A tyrosine on one of the target's helices lay at the centre of the site, offering an aromatic face for packing and a hydroxyl for hydrogen bonding. The target was a UvrB/UvrC motif-containing protein from Telluribacter, possibly a single domain of it, and the binder was an antibody Fv.

Target sequence: MYEYPFEVYTCIVDGTPDNYLCYQLAVALEKEQFELAAYIRDTISQRQQSFEKRVGSCEEEGELIK

Starting design: VH: QVKLQQSGAEFVKAGASVKLSCKTSGYSFTILQIHWVKQSPGQGLEWIGEIYPSNGKTNYNQKFKGKATLTVDKSSSTAYMHLNSLTSEDSAVYYCTSFVPGSASWGQGTTVTVSS VL: DIELTQSPLSLPVSLGDQASISCTSSQSLVYNPLITLLHWYLQKPGQSPKLLIYTASYRASGVPDRFSGSGSGTDFTLKISRVEAADLGIYFCSQDLDDTSTFGGGTKLEIK

Structure prediction before any mutation:
């Protein structure tokens, strides 16, 4: 399921720019790594709230939200 | 899904300026990066630059610094590209594009024809 | 700037053939252990480019499984197992590492 401890993945995600997070989300979903996908989606949402009010391009409104 | 609708064709004289538009629908405009790409028949695809609608940050291909200026209007969910001092070398199709998870959206392209 | 070199420039095929297109980067496109920033697009005649493959090997939504991307680091390949008429057009690789983006020169897939 995960090759490394989950915290390695969250650390990588935390250090990833917004535009690349969308790639990582897409990849996590293709690998059925749903816990990681949820973490990435939450990260995107949190960062978008720091710039604007609760809106995101890679969040649950799109084709990948569950 | 994100749709990108671009403005219509431009027929302009050398030395003039033009402002192209790219309107988004679907996802919030302010979250996506919007990239602009030039396509010339002899040169394929060239990346012009990108803009982050949330804060207006831009990055440009050095070749297009001074030629292209990218802006956004958050209230209308529209990105703009201004091209100045047009020459025949600027005659091309210009696209806007953005990535969403698992896909990418491209505008239909805007043809700019510069006459001497 | 990161250069992307595609080969061949033109690839004549018969329908049903396997096709293979190469893209070589002047430097590694690995961003982190999770993603490699190399993408493939198809532009059909009269249309905008369409994403086929993102992050080296993942098919975009709706892309048939006869398309596959492979490679790591600097050398990448797009394969089409059975070419159909709908696959004809120009294929571009692209990269978006380090706040910049560039495209390969394109490979035209056309009928012999």

All structures and outcomes here came from a structural model, and should be read as plausible predictions that no experiment has tested. Numbering runs sequentially along each chain, not by an antibody scheme. Antibody residues are marked VH or VL, and unmarked residues belong to the target.

In the starting design, the central tyrosine, Tyr23, was surrounded by VH Phe99 and VL Ile35, Leu37, His39, Thr55 and Asp96. CDR-L1 extended over Tyr20 towards Tyr9 and Ile12, while CDR-H1 met Asn19 and Gln48. Each candidate was made from the best design so far, the incumbent, and compared with it.

VH Ser54→Phe, in CDR-H2, left the ranking about the same. The serine had only grazed Phe51, whereas the new ring lay against Gln48, and VL Tyr58 picked up Lys31. The added contact brought no evident advantage, and the mutation was not kept.

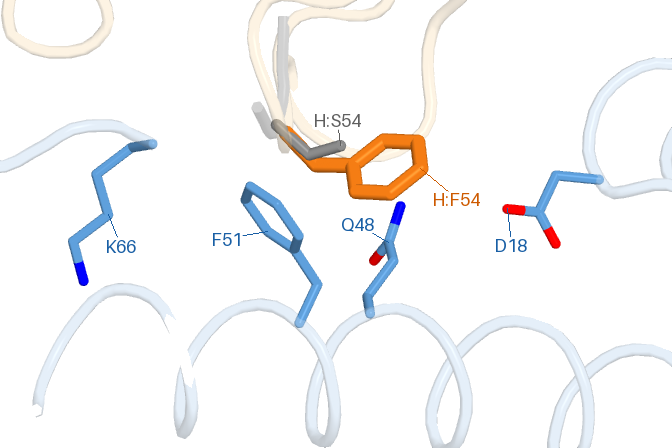
VH Ser54→Phe near Gln48 and Phe51, with the old binder laid onto the new pose; close-ups show old side chains in gray, new ones in orange and target residues in blue. The close-ups each come from a single predicted structure, whose polar contacts are dashed; the text counts only contacts that most of the models share.

VL Asp96→Asn, in CDR-L3, also ranked level with the incumbent. Like the aspartate, the amide hydrogen-bonded to and packed against Tyr23, and the backbone hydrogen bond with Tyr20 survived. VL His39 lost its hydrogen bond to Tyr23, while VH Thr30 gained one to Gln48. The negative charge appeared dispensable.

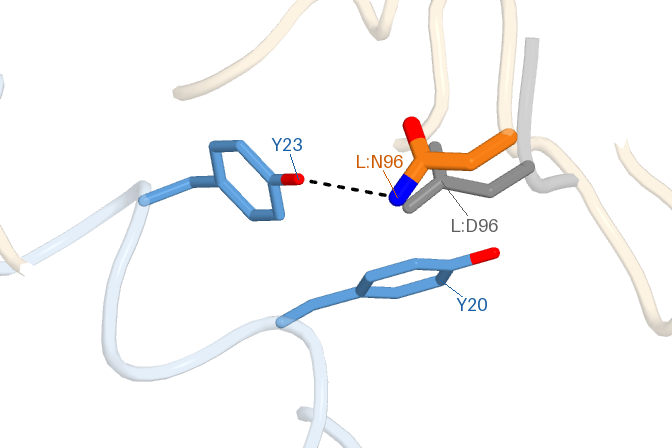
VL Asp96→Asn beside Tyr20 and Tyr23.

VH Gly102→Lys with VL Tyr54→Arg ranked far worse. The CDR-H3 glycine had brushed Ala26 and the framework tyrosine had packed against it, but the mutant could not be placed reliably on the target. Long, charged side chains may suit this small apolar patch poorly, although either mutation could have been responsible.

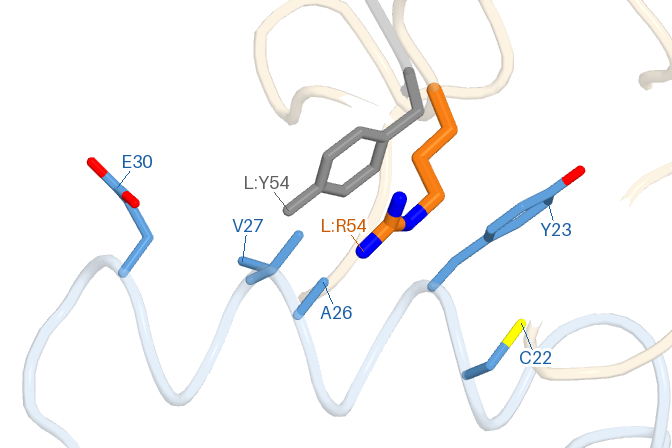
VL Tyr54→Arg with Cys22, Tyr23, Ala26, Val27 and Glu30.

VH Gln33→Phe, in CDR-H1, ranked better and became the incumbent. The glutamine had packed against Asn19 alone; the phenylalanine covered Asp18 as well, and VL Asp99 gained a hydrogen bond to Asn19. A flat, rigid ring can rest on polar residues while leaving their ends free for other partners, which probably helped here.

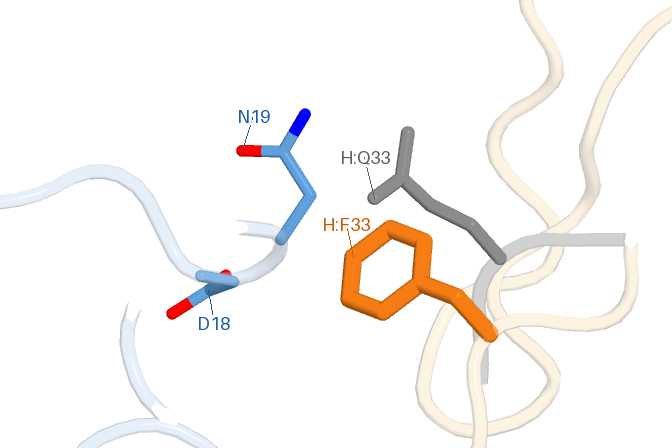
VH Gln33→Phe against Asp18 and Asn19.

VH Phe99→Trp, in CDR-H3, ranked far worse. The phenylalanine had fitted against Cys22, Tyr23 and Ala26, but the tryptophan retained only Tyr23. The antibody shifted, breaking the hydrogen bonds from VL His39 to Tyr23 and from VL Asp99 to Asn19. The indole was probably too large for this stretch of helix.

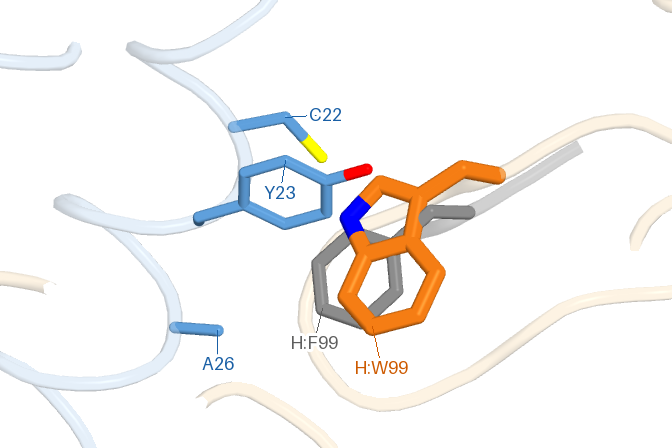
VH Phe99→Trp with Cys22, Tyr23 and Ala26.

Combining VH Phe99→Tyr with VL Leu34→Tyr, in CDR-L1, gave a far worse ranking. The antibody adopted a different pose, in which VH Tyr99 met Tyr20 instead of Cys22, Tyr23 and Ala26, and VL Tyr34 met Cys11 instead of Tyr9, Ile12 and Gln24. Hydroxyls may have been unwelcome at these largely apolar contacts, but their effects could not be separated.

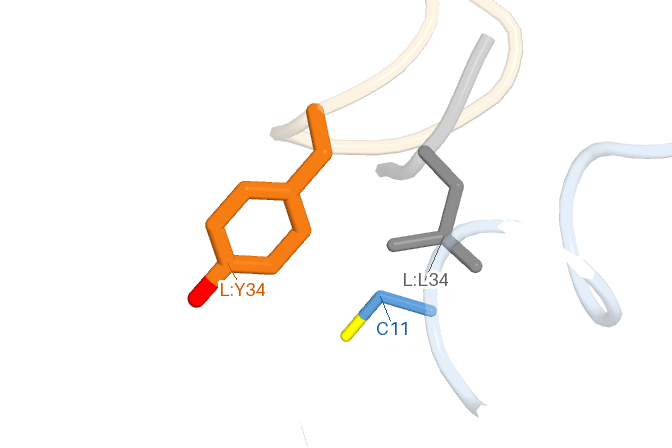
VL Leu34→Tyr near Cys11, with the old binder laid onto the new pose.

The candidate carrying VH Pro101→Tyr and VL Ile35→Tyr ranked far worse. In CDR-H3, the tyrosine kept the proline's contact with Leu25 but exchanged Ala26 for Leu29. In CDR-L1, the other tyrosine held Gln24 but gave up Tyr20 and Tyr23. VL Tyr58 gained Lys31, yet VL Pro33 lost Ile12 and VL Leu34 lost Gln24, suggesting that the added bulk unseated CDR-L1.

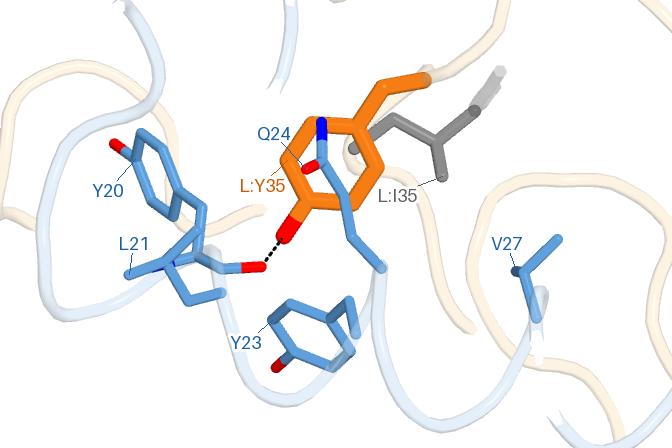
VL Ile35→Tyr among Tyr20, Tyr23, Gln24 and Val27.

VL Leu34→Phe with VL Thr55→Val made no real difference to the ranking. The phenylalanine packed against Tyr9, Ile12 and Gln24, just as leucine had, and the CDR-L2 valine, shaped much like threonine, stayed against Tyr23. These apolar replacements were tolerated together but were not carried forward.

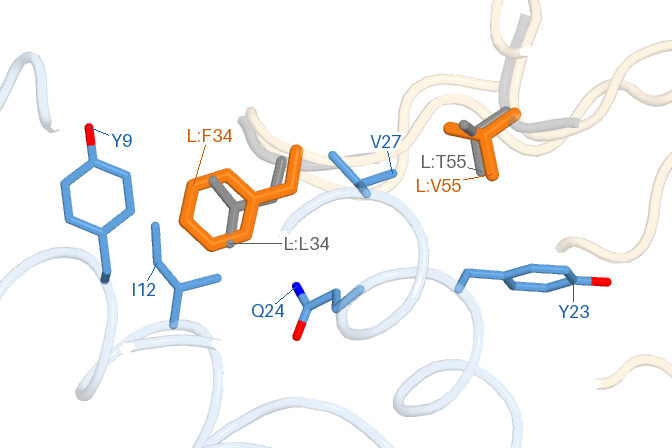
VL Leu34→Phe and VL Thr55→Val with Tyr9, Ile12, Tyr23 and Gln24.

VL His39→Leu with VL Asp96→Ser ranked worse. Both original side chains had hydrogen-bonded to Tyr23. The leucine could only pack against it, and the short serine no longer reached it, keeping just the backbone hydrogen bond with Tyr20. Enclosing the tyrosine's hydroxyl without a polar partner may have been the cost.

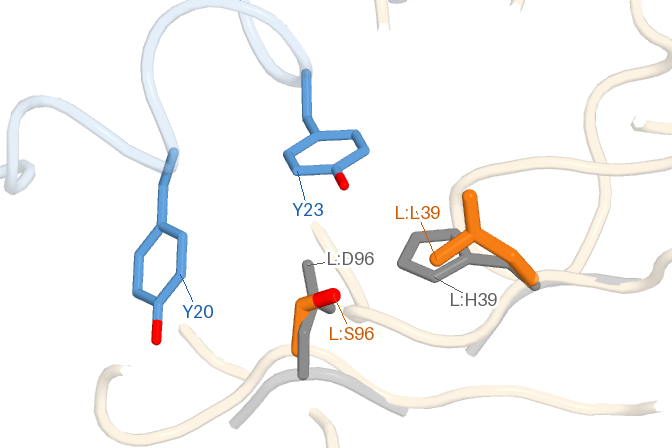
VL Asp96→Ser and VL His39→Leu beside Tyr20 and Tyr23.

Introducing VL Ile35→Gln, VL His39→Trp, VL Thr55→Met and VL Asp96→Tyr together produced a far worse ranking. Every replaced residue had touched Tyr23, and the mutant had no dependable pose from which to read new contacts. Larger side chains probably crowded the pocket, though no single mutation could be blamed.

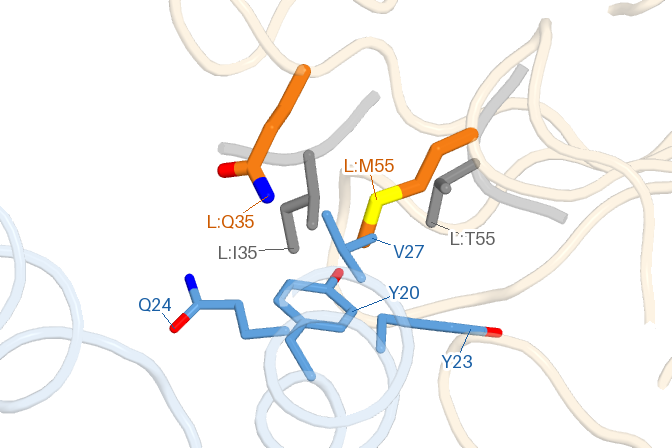
VL Ile35→Gln and VL Thr55→Met around Tyr20, Tyr23, Gln24 and Val27, with the variant laid onto the earlier design's pose.

VH Tyr52→Phe with VL Tyr31→His ranked far worse. The CDR-H2 tyrosine had packed against Asp18 and hydrogen-bonded to Gln48, while the CDR-L1 tyrosine had covered Pro17 and Tyr20. The antibody now bound differently in the model, with VH Phe52 on Cys22 and Val55, and VL His31 touching Gly15 and hydrogen-bonding to its backbone. Losing either the hydroxyl at VH 52 or the broad ring at VL 31 could have released the original pose.

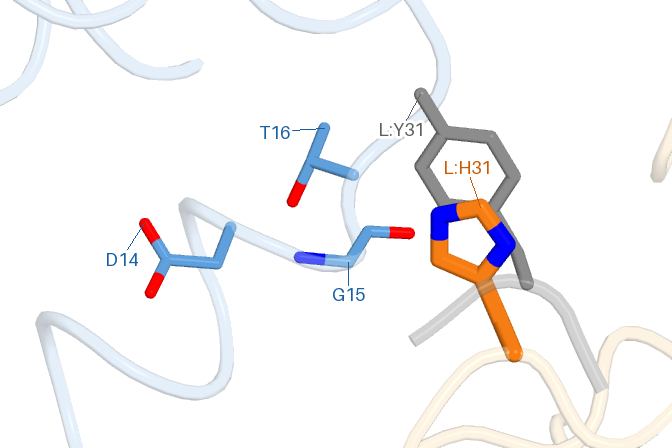
VL Tyr31→His near Asp14, Gly15 and Thr16, with the old binder laid onto the new pose.

With VH Phe99→Leu and VH Pro101→Leu, the design ranked far worse. VH Leu99 kept only Tyr23 and VH Leu101 only Leu25, so both let go of Ala26, and the Cys22 contact also disappeared. VH Tyr52 came away from Asp18. Hydrophobicity alone seemed insufficient for CDR-H3, which probably relied on the flat ring, the proline's rigidity, or both.

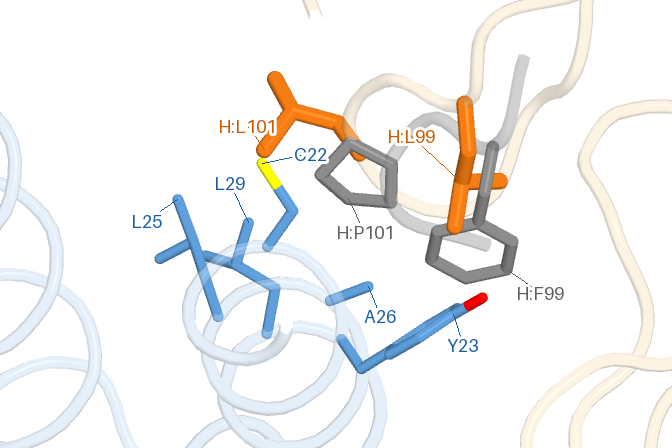
VH Pro101→Leu and VH Phe99→Leu along Cys22, Tyr23, Leu25 and Ala26.

VH Thr30→Gly with VH Phe99→Tyr ranked worse. The CDR-H1 glycine lost the threonine's backbone hydrogen bond with Gln48 and merely skimmed that residue and Ile44, while VH Tyr99 held Cys22 and Tyr23 but not Ala26. As the antibody shifted, VH Phe29 reached Arg41 and Ile44 and VH Pro101 reached Cys22, but VL Asp99 lost its hydrogen bond to Asn19. The new packing apparently did not compensate.

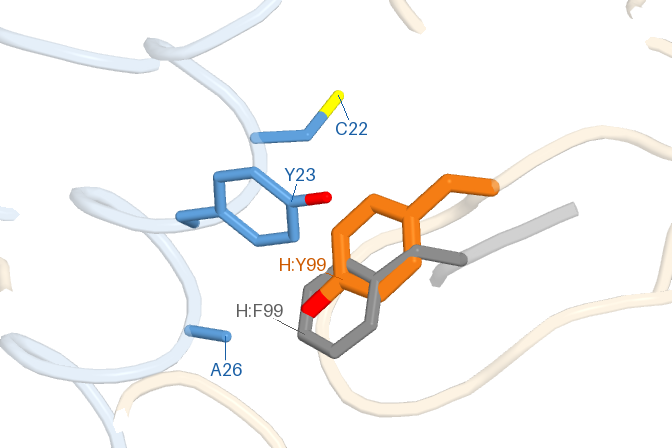
VH Phe99→Tyr with Cys22, Tyr23 and Ala26.

Pairing VH Phe33→Tyr with VL Leu37→Pro ranked far worse. The original residues had packed against Asp18 and Asn19, and against Tyr20 and Tyr23, respectively; the mutant's position on the target was uncertain. Proline could have distorted CDR-L1 beside the central tyrosine, but the added hydroxyl was not tested separately.

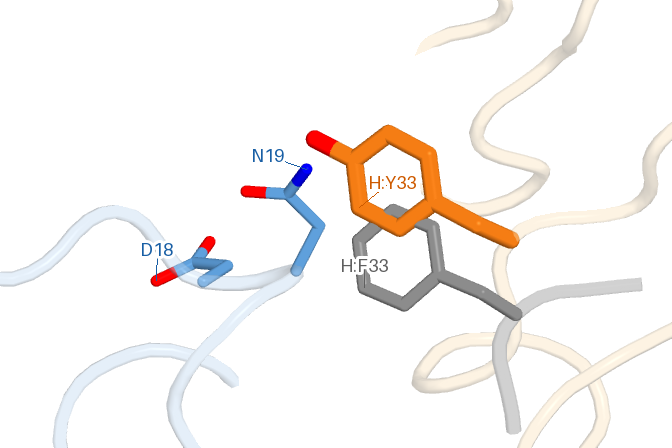
VH Phe33→Tyr with Asp18 and Asn19.

The combination of VH Phe33→Leu, VH Tyr52→Lys, VH Gly102→Met and VL Tyr31→Ile ranked far worse. VH Leu33 lost Asp18, VH Lys52 made only glancing contact with Asp18 and Asn19, and VL Ile31 lost Pro17. VL Leu34 left Gln24, VL Ile35 traded Tyr20 for Val27, and VL Asp99 lost its bond to Asn19. VH Met102 did reach Leu29 and Glu30, and hydrogen bonds formed from VH Glu50 to Asn19 and from VL Asn32 to Thr16. These gains seemingly could not replace the aromatic packing.

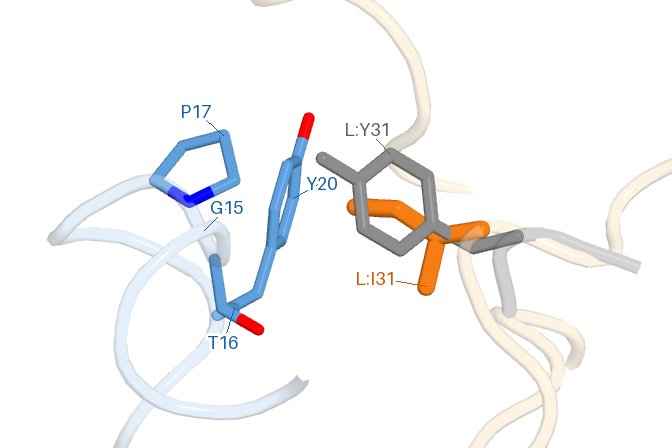
VL Tyr31→Ile near Gly15, Thr16, Pro17 and Tyr20.

VH Gly102→Ser with VL Pro33→Ile ranked better, and both mutations entered the incumbent. The serine, like the glycine, scarcely met Ala26. The CDR-L1 isoleucine kept the proline's contact with Ile12 and extended to Tyr4. Wider coverage of this hydrophobic edge was a plausible explanation, although a contribution from the serine could not be excluded.

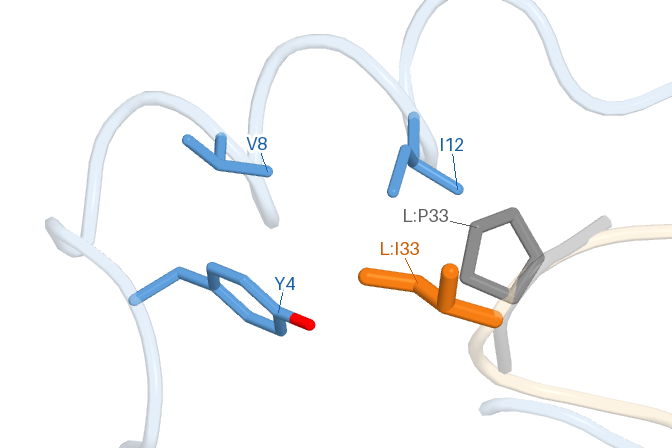
VL Pro33→Ile with Tyr4, Val8 and Ile12.

On this background, VL Asp96→Asn again ranked about the same and was not retained. The asparagine kept the backbone hydrogen bond with Tyr20 but this time lost contact with Tyr23, and the hydrogen bond from VL His39 also went. The contacts did not explain the unchanged ranking, and they cautioned against treating those hydrogen bonds as essential.

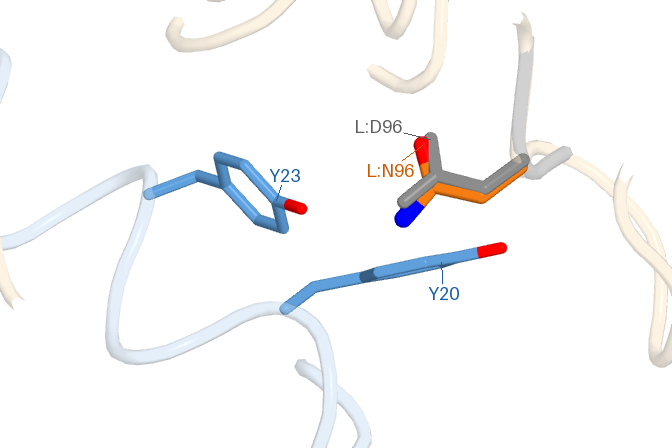
VL Asp96→Asn with Tyr20 and Tyr23.

VH Pro53→Ser, VH Ser54→Phe, VL Tyr31→Phe and VL Asp96→Asn together ranked better and formed the new incumbent. VH 53 had no stable target contact before or after, but VH Phe54 packed against Gln48, Phe51 and Glu52, where serine had made little contact. VL Phe31 stayed on Pro17 and Tyr20, and VL Asn96 preserved the aspartate's contacts. Hydrogen bonds appeared from VH Glu50 to Asn19 and between the VL Asp99 backbone and Tyr20, while VL Ile35 left Tyr20 and VL His39 lost its bond to Tyr23. Removing the proline may have let CDR-H2 seat its phenylalanine, which had been neutral alone in the starting design, but no mutation could be credited individually.

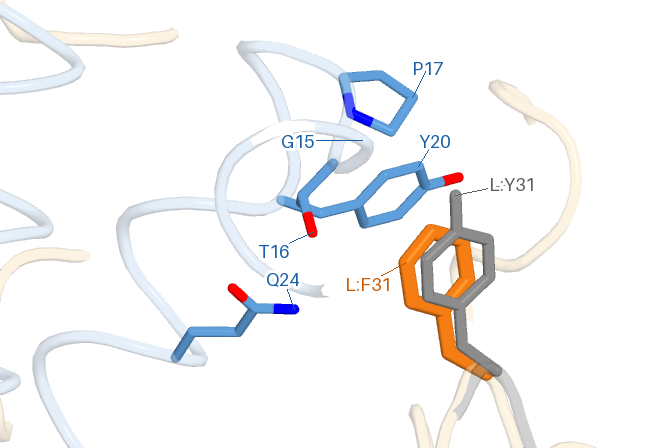
VL Tyr31→Phe near Pro17, Tyr20 and Gln24.

This candidate was the best overall. Carrying VH Phe33, Ser53, Phe54 and Ser102 and VL Phe31, Ile33 and Asn96, it ranked far better than the starting design, with a confidently predicted interface.

Final design: VH: QVKLQQSGAEFVKAGASVKLSCKTSGYSFTILFIHWVKQSPGQGLEWIGEIYSFNGKTNYNQKFKGKATLTVDKSSSTAYMHLNSLTSEDSAVYYCTSFVPSSASWGQGTTVTVSS VL: DIELTQSPLSLPVSLGDQASISCTSSQSLVFNILITLLHWYLQKPGQSPKLLIYTASYRASGVPDRFSGSGSGTDFTLKISRVEAADLGIYFCSQNLDDTSTFGGGTKLEIK

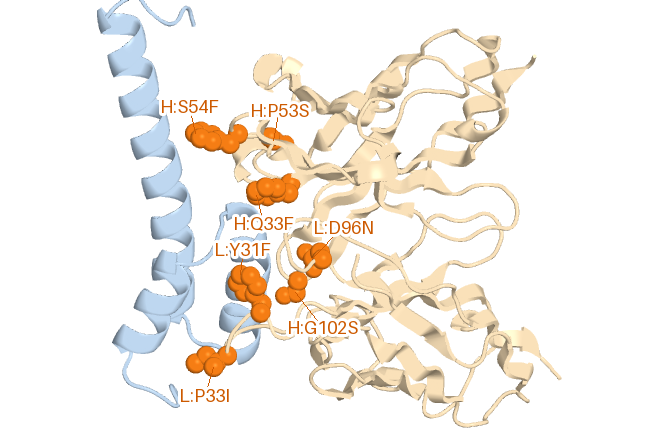
The final complex, with the target in pale blue, the binder in pale orange and side chains that differ from the start as orange spheres.

The predictions favored a close-fitting pocket around Tyr23, with VH Phe99 and Pro101 against the helix from Cys22 to Ala26, aliphatic residues at VL 35 and 37, and aspartate or asparagine at VL 96. They favored aromatic rings on either side: VH Phe33 over Asp18 and Asn19, which was the only gain isolated to one mutation, VH Tyr52 bridging Asp18 and Gln48, and tyrosine or phenylalanine at VL 31 over Pro17 and Tyr20. At the edges, the better designs offered hydrophobic side chains at VL 33 and 34 to Tyr4, Tyr9 and Ile12, and the best added VH Phe54 against Phe51.

Every candidate that replaced VH Phe99 ranked lower. Mostly on the evidence of combined mutations, the predictions also argued against bulk around Tyr23, long charged side chains near Ala26, proline at VL 37, and exchanging the flanking rings for smaller or more flexible residues.